Changing a nanobody against Immunity protein 53

The target is Immunity protein 53 from an unclassified Pelosinus, possibly just one domain of it. The binder is a nanobody of 118 residues. Every structure and binding effect described here is computed, and none is measured.

Target sequence: MNVIKLLEEWYISNCEGDWEHDWNVKIQSVDMLGWLISINLVDTRVDGKEFPVYKVERSVDDWVHCKVENSIFNGSGGAGNLEEILIVFITWLVKVDKNFRKKK

Starting nanobody: QVQLVESGGGLVRPGGSLRLSCAASGSIFKFMEMGWYRQAPGKQRELVARIFFVGFTDYADSVKGRFTISRDNAKNAVYLQMNSLKPEDTAVYYCNAVDILDLDAEYWGQGTQVTVSS

Modelled complex:
């Protein structure tokens, strides 16, 4: 299963209660040199859970920076790092969302 | 396929220290959640420590403050620093890796014996 399908599964599972919120996931390219990802966590199962800041700089064009502030996951990275940003988020979900992707 | 090889086990006196190493080879290491489990004779295998590819860690309550898990993604290696060892820490220690994208893709090392005795 790929990271996009896992993000979809998580999104669906968190929307079971309240459809009226201005909740969204934003994925934007920036000047063809990078990516910005914004995920609103308000009223999700992971709102308020600790997120250790993830910062990796491998080169000027190969970097990822992810943090959670004010109930928003903010990920950014170089042009080739979109998948890594999403994997960082999914990894955190597996750690802190006890109902997501549990092994039997 | 991922292959895991543990090293660093041995015999140590109470209060001593050991450092376990787990070398991973094969495909796609950087997205793996890795950890150490242990099994004493007659007991169930239990989680000791776990580290996610992004650096999040979990520890069993019995080892918090004494054990430290760390990861070197450049070397495809995971380490367990064990300090203030007690006889109760005696067990075979197993390295474990799980692909976060496919939880059925789980791998185990062969185990390394740790014995804490006077």
């Amino acid at each position: 299963m790929n990271v996009i399908k896992l993000l979809e599964e998580w999104y669906i599972s968190n929307c079971e209660g309240d459809w009226e919120h201005d909740w969204n996931v934003k994925i934007q390219s920036v000047d063809m040199l990078g990516w910005l990802i914004s995920i609103n966590l308000v009223d999700t199962r992971v709102d308020g859970k600790e997120f250790p800041v993830y910062k990796v700089e491998r080169s000027v064009d190969d970097w990822v920076h992810c943090k959670v502030e004010n109930s928003i996951f903010n990920g950014s990275g170089g042009a080739g790092n979109l998948e890594e940003i999403l994997i960082v988020f999914i990894t955190w979900l597996v750690k802190v969302d006890k109902n997501f992707r549990k092994k039997k | 396929q991922v292959q895991l090889v543990e090293s660093g086990g041995g015999l140590v006196r109470p209060g001593g220290s050991l450092r376990l190493s787990c070398a991973a080879s094969g495909s796609i290491f950087k997205f793996m959640e890795m950890g150490w489990y242990r099994q004493a004779p007659g007991k169930q295998r239990e989680l000791v420590a776990r580290i996610f590819f992004v650096g999040f860690t979990d520890y069993a309550d019995s080892v918090k403050g004494r054990f430290t898990i760390s990861r070197d993604n450049a070397k495809n290696a995971v380490y367990l620093q064990m300090n203030s060892l007690k006889p109760e820490d005696t067990a075979v220690y197993y390295c474990n890796a799980v692909d976060i994208l496919d939880l059925d893709a789980e791998y185990w090392g062969q185990g390394t014996q740790v014995t804490v005795s006077s």

The site centres on a helical stretch of the target that includes I87, V88, T91, W92, V94 and K95, with F51, P52 and Y54 alongside. The nanobody approaches it with its three binding loops, CDR1, CDR2 and CDR3. Numbering is sequential along each chain and follows no antibody scheme. All changes are in the binder, and each mutant is made from the best design so far.

1. Binder V54, in CDR2, rests on target Y54, V88 and T91, while L103, in CDR3, lies against target R101 and K103. Would you estimate that V54→I/L103→E strengthens, weakens or preserves binding? Result: It roughly preserves it, by this estimate, and the starting design is kept. The binder shifts, with I54 meeting target W92 and E103 only grazing target K103. Binder F53 gains contacts while F52, F56 and T57 lose some, so the effects may cancel.

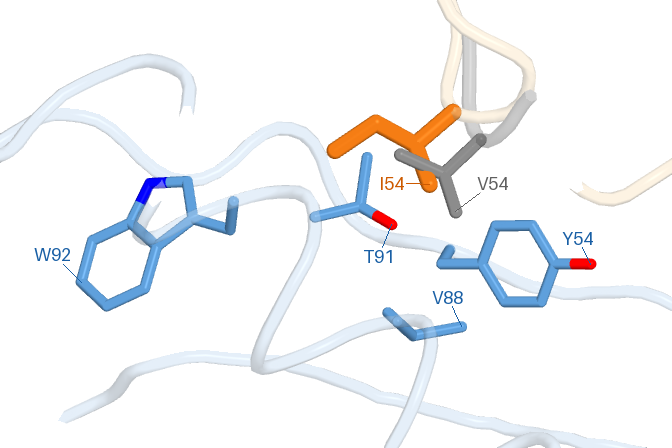
V54→I with target Y54, V88, T91 and W92; in the close-ups, the old side chain is gray, the new one orange and the target's residues blue. Only one of the repeated predictions is pictured each time, with dashes for its possible hydrogen bonds; only those that persist from model to model count as bonds in the text.

2. Binder F56, in CDR2, sits against target F51, P52 and W92. Is predicted binding preserved, improved or reduced following F56→A? Result: Reduced. No reliable binding position emerges. Alanine's methyl group probably covers too little of this hydrophobic patch to replace the ring.

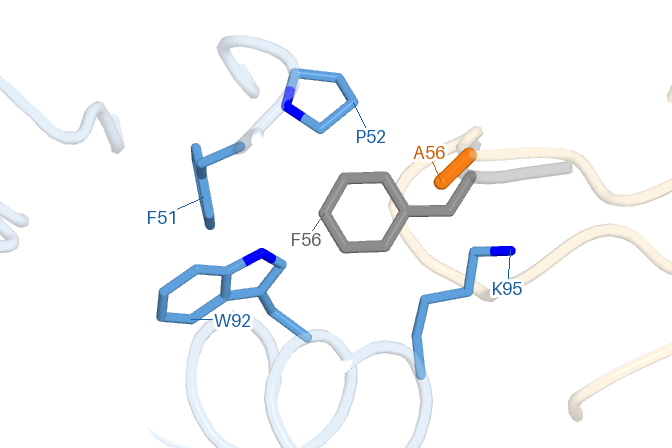
F56→A, laid onto the earlier design's pose, with target F51, P52, W92 and K95.

3. Besides F56 on that patch, the binder has E106, in CDR3, forming a salt bridge with target K103. Is the F56→L/E106→Y version predicted to be a better binder than the best design so far? Result: No, it is predicted to be poorer, and its placement is uncertain. Leucine lacks the flat ring and tyrosine lacks the charge, so either change could be responsible.

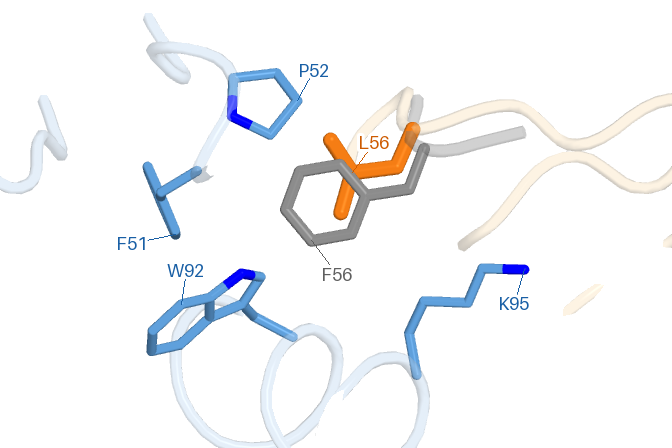
F56→L with target F51, P52, W92 and K95.

4. Binder E33, in CDR1, just brushes target V94, while F56 covers the hydrophobic patch and L103 meets target R101 and K103. Does E33→L/F56→V/L103→Y bring about stronger predicted binding? Result: No, predicted binding weakens, with no dependable pose. Valine may be too short for the patch, but the three changes cannot be separated.

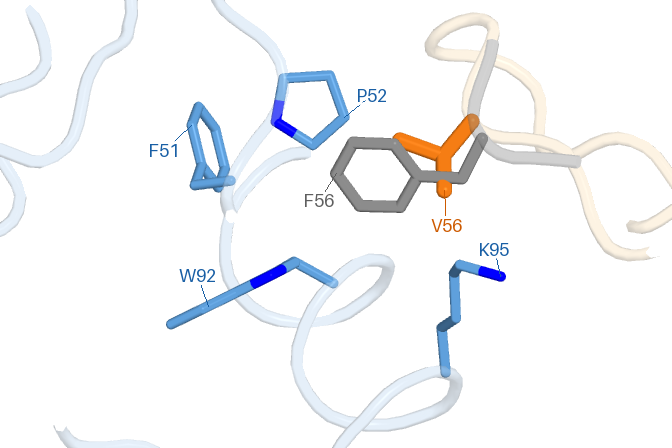
F56→V with target F51, P52, W92 and K95.

5. Binder I100, in CDR3, touches target T91, and F56 touches target F51, P52 and W92. Would F56→M/I100→Y be a gain or a loss for predicted binding? Result: A loss. The mutant finds no convincing position on the target. Tyrosine might crowd the helix, or methionine might hold the patch less well.

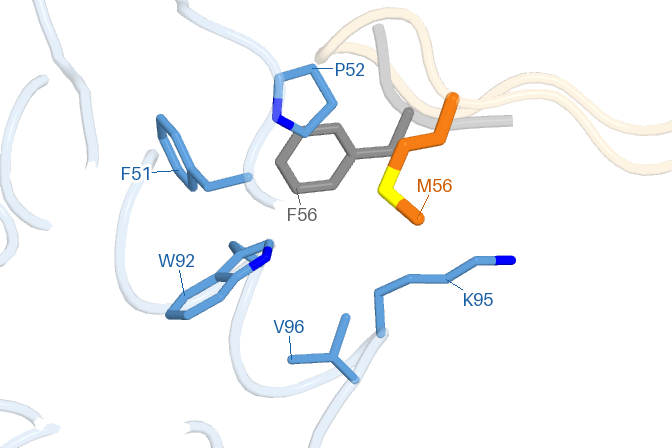
F56→M with target F51, P52, W92, K95 and V96.

6. Binder D58 pairs with the positive charge of target K95, close to where F56 meets the patch. After F56→I/D58→Y, how well is this binder expected to bind? Result: Probably less well than before. Its pose is unresolved, perhaps because CDR2 gives up a ring contact and a salt bridge together.

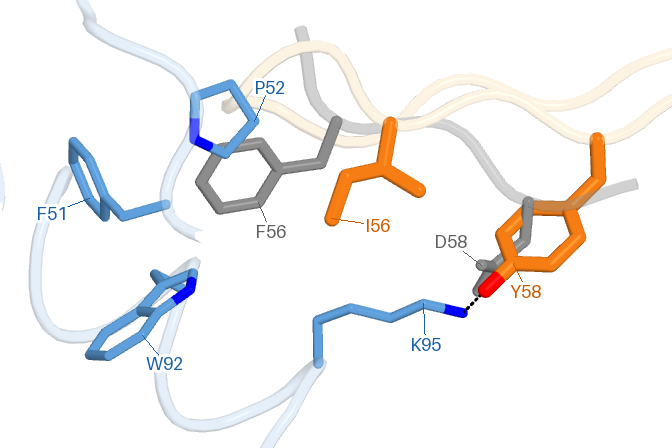
F56→I/D58→Y with target F51, P52, W92 and K95.

7. Binder F56 lies on target F51, P52 and W92, and L103 on target R101 and K103. What is your best estimate of how F56→M/L103→I affects binding? Result: It roughly preserves it, by this estimate, so the starting design stays. M56 reaches target W92 and K95, and I103 keeps target R101. Long, flexible methionine can apparently stand in for the ring, which casts suspicion on I100→Y in mutant 5 without isolating it.

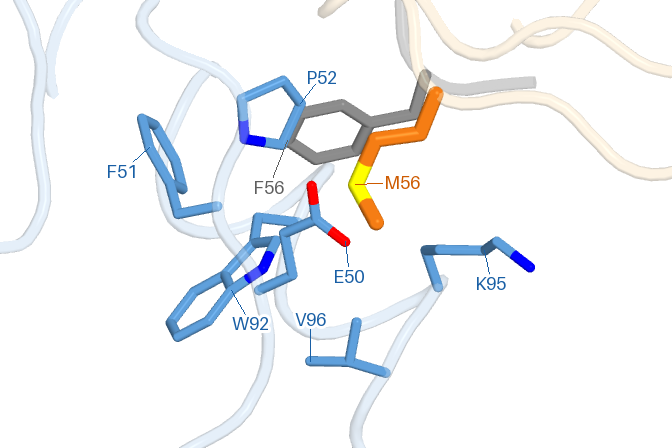
F56→M with target E50, F51, P52, W92, K95 and V96.

8. Binder F52, in CDR2, spans target T91, V94 and K95, and E106 pairs with target K103. Following F52→Q/E106→W, is predicted binding preserved, improved or reduced? Result: Reduced, and no pose can be trusted. Glutamine's amide may suit this helix face poorly, or tryptophan may be too bulky at 106.

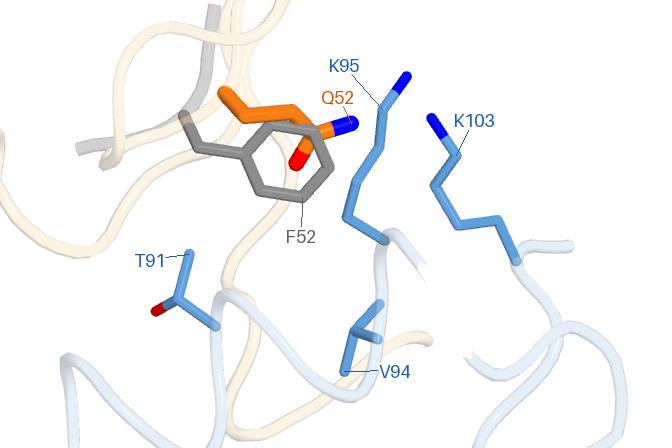
F52→Q with target T91, V94, K95 and K103.

9. Binder F31, in CDR1, rests on target I87. Is the F31→Y version predicted to be the better binder? Result: Yes, by a large margin, and it becomes the best design so far. Y31 keeps target I87 and also lies against target E83. Tyrosine plausibly suits this border between nonpolar and charged surface, offering its ring to one and its hydroxyl to the other. The predicted gain comes even though binder E106 loses its salt bridge to target K103.

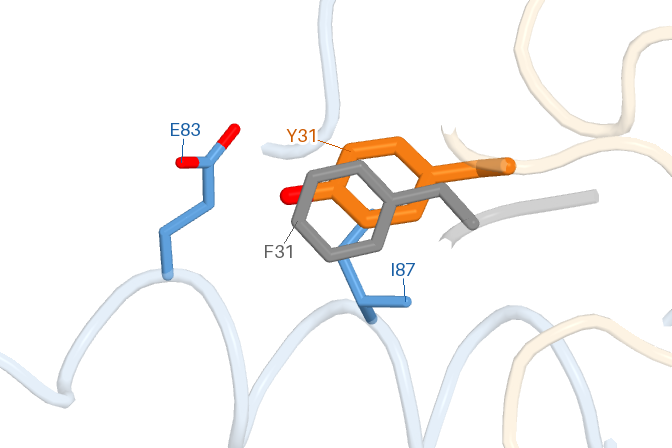
F31→Y with target E83 and I87.

10. In this design, binder F53, in CDR2, has no steady contact, while F56 touches target F51, P52, Y54, V88, T91, W92 and K95. Does F53→P/F56→W bring about stronger predicted binding? Result: Yes, and both changes are carried forward. W56 sits on target F51, P52, V88, T91 and W92, and P53 grazes target T91. Binder V54 gains target V88, and binder I100 and L103 gain target V94, although Y31, F52 and T57 each lose a contact. The larger ring may fill the patch better, or proline may steady the loop; the credit cannot be divided.

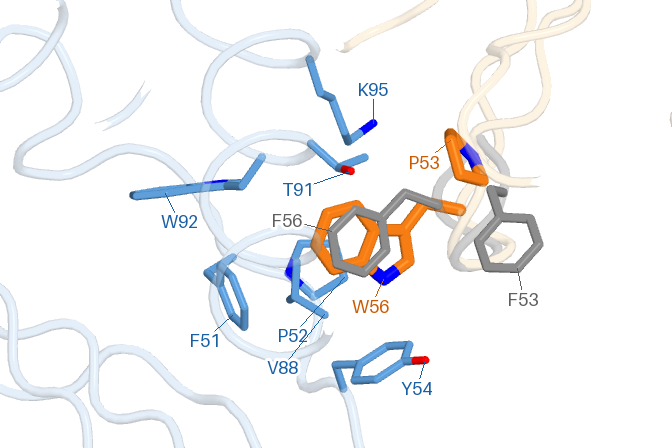
F53→P/F56→W with target F51, P52, Y54, V88, T91, W92 and K95.

11. Binder D99, in CDR3, makes no lasting contact with the target. Would D99→S be a gain or a loss for predicted binding? Result: A loss. S99 makes no lasting contact either, but binder I100 leaves target T91 and V94, and binder L101 leaves target V3. A new hydrogen bond joins binder Y31 to target E83. The effect seems indirect, perhaps through the shape of CDR3 in this design.

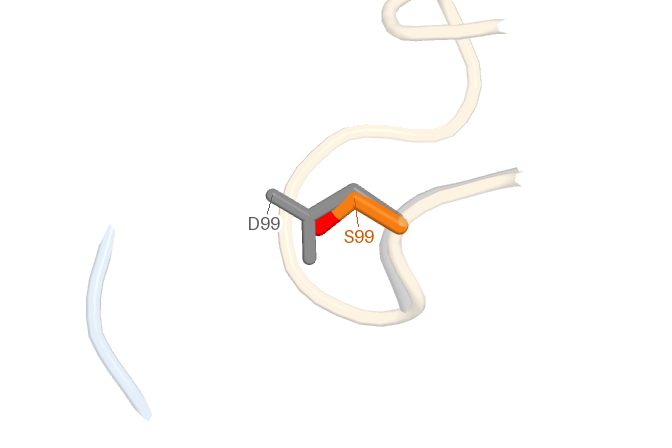
D99→S, with no target residue close enough to be drawn.

12. Binder D58 pairs with target K95, and L101, in CDR3, nestles against target V3, L6 and I87. After D58→L/L101→F, how well is this binder expected to bind? Result: Probably much less well than before, with no reliable pose. A rigid ring may not fit where leucine does, and the lost charge may add to the cost.

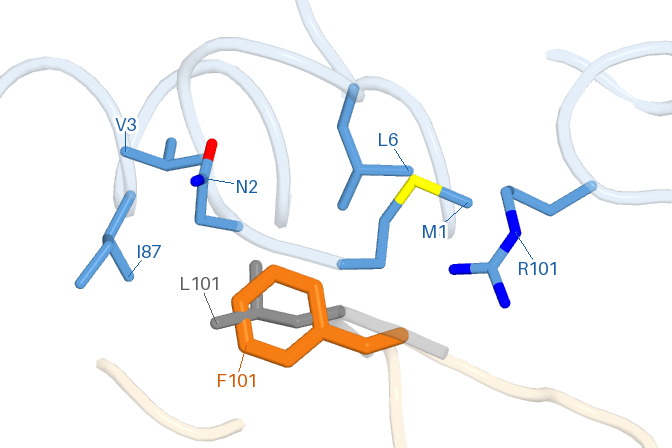
L101→F with target M1, N2, V3, L6, I87 and R101.

13. Binder R50, in CDR2, sits near the like charge of target R101, while D58 pairs with target K95. Would you estimate that R50→E/D58→I strengthens, weakens or preserves binding? Result: It weakens it greatly, by this estimate. E50 finds no steady partner, I58 lies against target K95 without a salt bridge, and binder E33 loses its bridge to target R101. Removing an apparent repulsion may simply have upset the surrounding balance of charges.

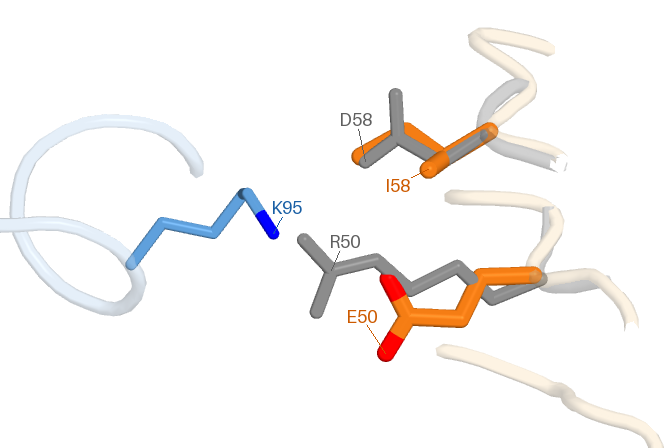
R50→E/D58→I with target K95, the old binder laid onto the new pose.

14. Binder V54 tucks against target Y54 and V88. Is predicted binding preserved, improved or reduced following V54→W? Result: Sharply reduced, and the binder has no clear placement. The space that takes valine, and isoleucine with a shift in mutant 1, is probably too small for tryptophan.

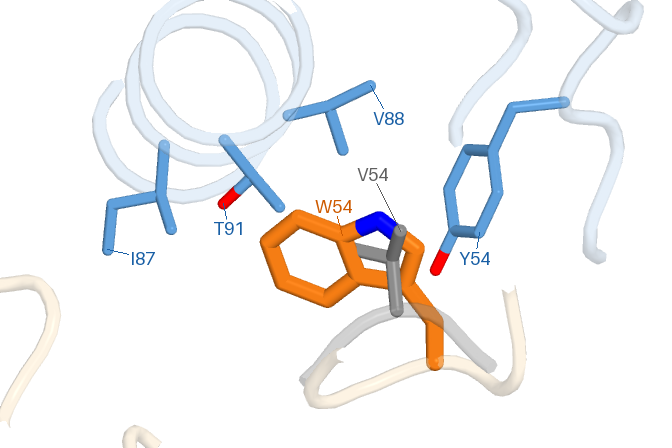
V54→W with target Y54, I87, V88 and T91.

15. Binder E33 pairs with target R101, P53 skims target T91, and W56 fills the hydrophobic patch. Is the E33→H/P53→S/W56→I version predicted to be the better binder? Result: No, it is predicted to be far poorer, without a credible pose. Losing the large ring fits the earlier results for isoleucine at 56, though the lost charge and the freer loop may also matter.

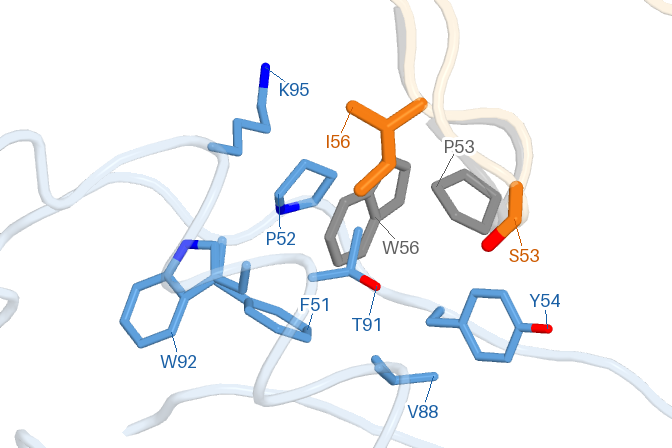
P53→S/W56→I, laid onto the earlier design's pose, with target F51, P52, Y54, V88, T91, W92 and K95.

16. Binder F52 touches target T91 and K95, while M32, in CDR1, and D99 have no steady contacts. Does M32→L/F52→T/D99→S bring about stronger predicted binding? Result: Yes, and all three changes are carried forward. T52 keeps target T91, and L32 and S99 remain without steady contacts. Target E83 gains a salt bridge from binder K30, plus a hydrogen bond and packing from Y31. Binder R50 no longer sits near target R101, but the bridges from binder E33 to target R101 and binder D58 to target K95 disappear. The loops may have resettled to favor CDR1. Since D99→S alone is a predicted loss, its effect either depends on its companions or is outweighed by them.

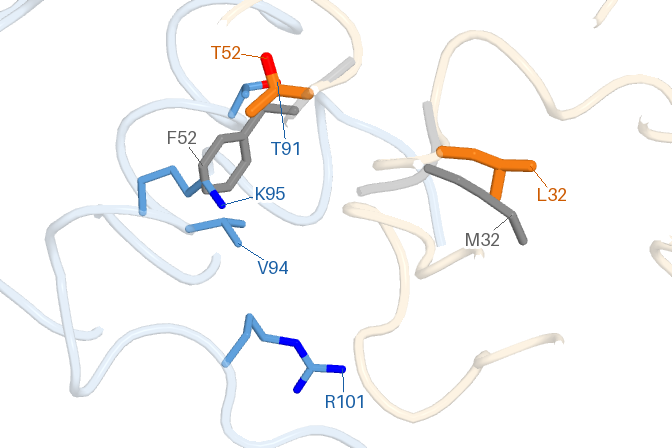
M32→L/F52→T with target T91, V94, K95 and R101.

17. Binder W56 covers the patch, L101 now meets target M1, N2 and V3, and D104, in CDR3, hydrogen bonds to the backbone of target K104. Would W56→K/L101→A/D104→N be a gain or a loss for predicted binding? Result: A large loss, with no settled pose. Lysine brings a charge to a hydrophobic surface and alanine shortens a packing side chain. Both are plausible causes, and asparagine may contribute.

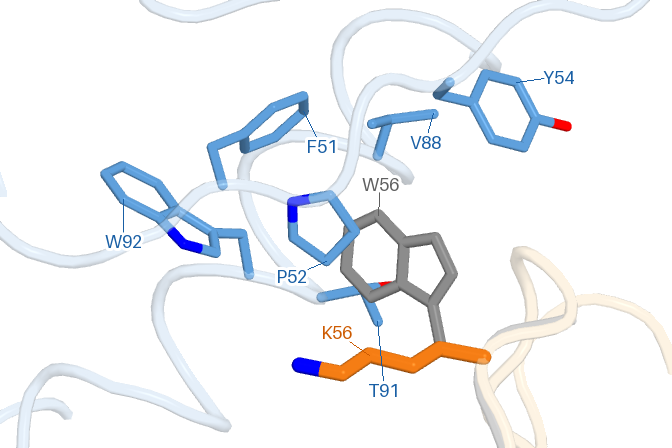
W56→K, laid onto the earlier design's pose, with target F51, P52, Y54, V88, T91 and W92.

18. Binder V54 sits among target Y54, I87, V88 and T91, L101 meets the target's first three residues, and D104 bonds to the backbone of target K104. After V54→L/L101→F/D104→Q, how well is this binder expected to bind? Result: Probably much less well than before, and its position is uncertain. All three side chains grow, so crowding is a reasonable guess. L101→F also appears in mutant 12, but never alone.

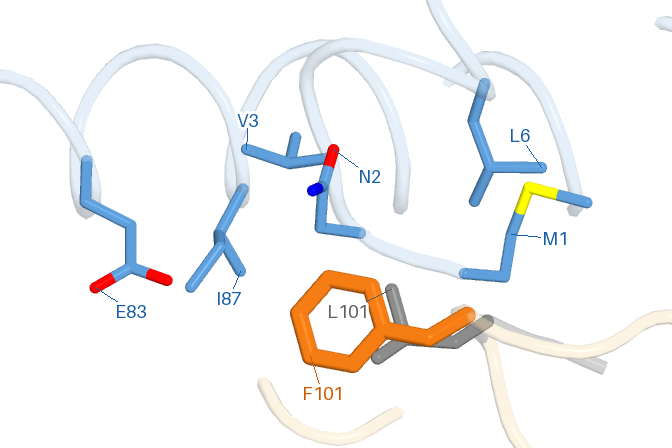
L101→F with target M1, N2, V3, L6, E83 and I87.

The best design overall is mutant 16, which carries F31→Y/M32→L/F52→T/F53→P/F56→W/D99→S. It has a confidently modelled interface and is predicted to bind far better than the starting nanobody.

Final nanobody: QVQLVESGGGLVRPGGSLRLSCAASGSIFKYLEMGWYRQAPGKQRELVARITPVGWTDYADSVKGRFTISRDNAKNAVYLQMNSLKPEDTAVYYCNAVSILDLDAEYWGQGTQVTVSS

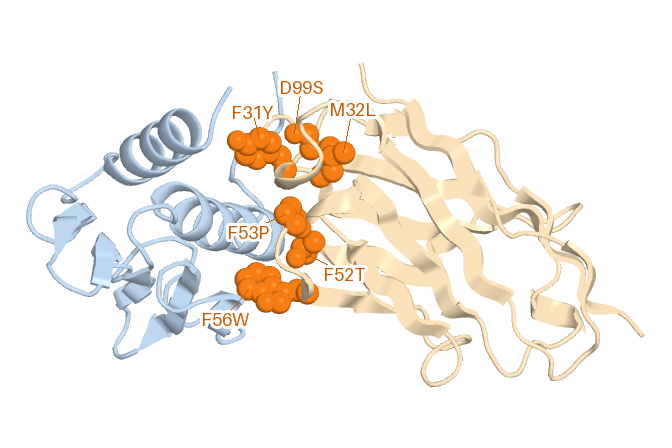
The whole final complex, with the target pale blue, the binder pale orange and the side chains that differ from the start as orange spheres.

Against this target, the predictions most clearly favor tyrosine at binder position 31, where it lies on target I87 and hydrogen bonds to target E83, with binder K30 adding a salt bridge. They also favor a large hydrophobic side chain at 56, on target F51, P52, V88, T91 and W92. The best design uses tryptophan there, while phenylalanine and, in one combination, methionine also serve. Position 54 suits a compact nonpolar residue such as valine, and 52 can be as small as threonine against target T91.

Around this core, the favored design keeps binder L101 on target M1, N2 and V3, binder L103 on target V94 and K103, and binder D104 on the backbone of target K104. Binder E33 pairs with target K95, though individual salt bridges come and go as the designs improve.

The predictions argue most directly against alanine at 56, tryptophan at 54, and D99→S on its own. Leucine, valine, isoleucine or lysine at 56, phenylalanine at 101, and replacements for D58 or D104 also call for caution, but the evidence against them comes only from mutants with several changes.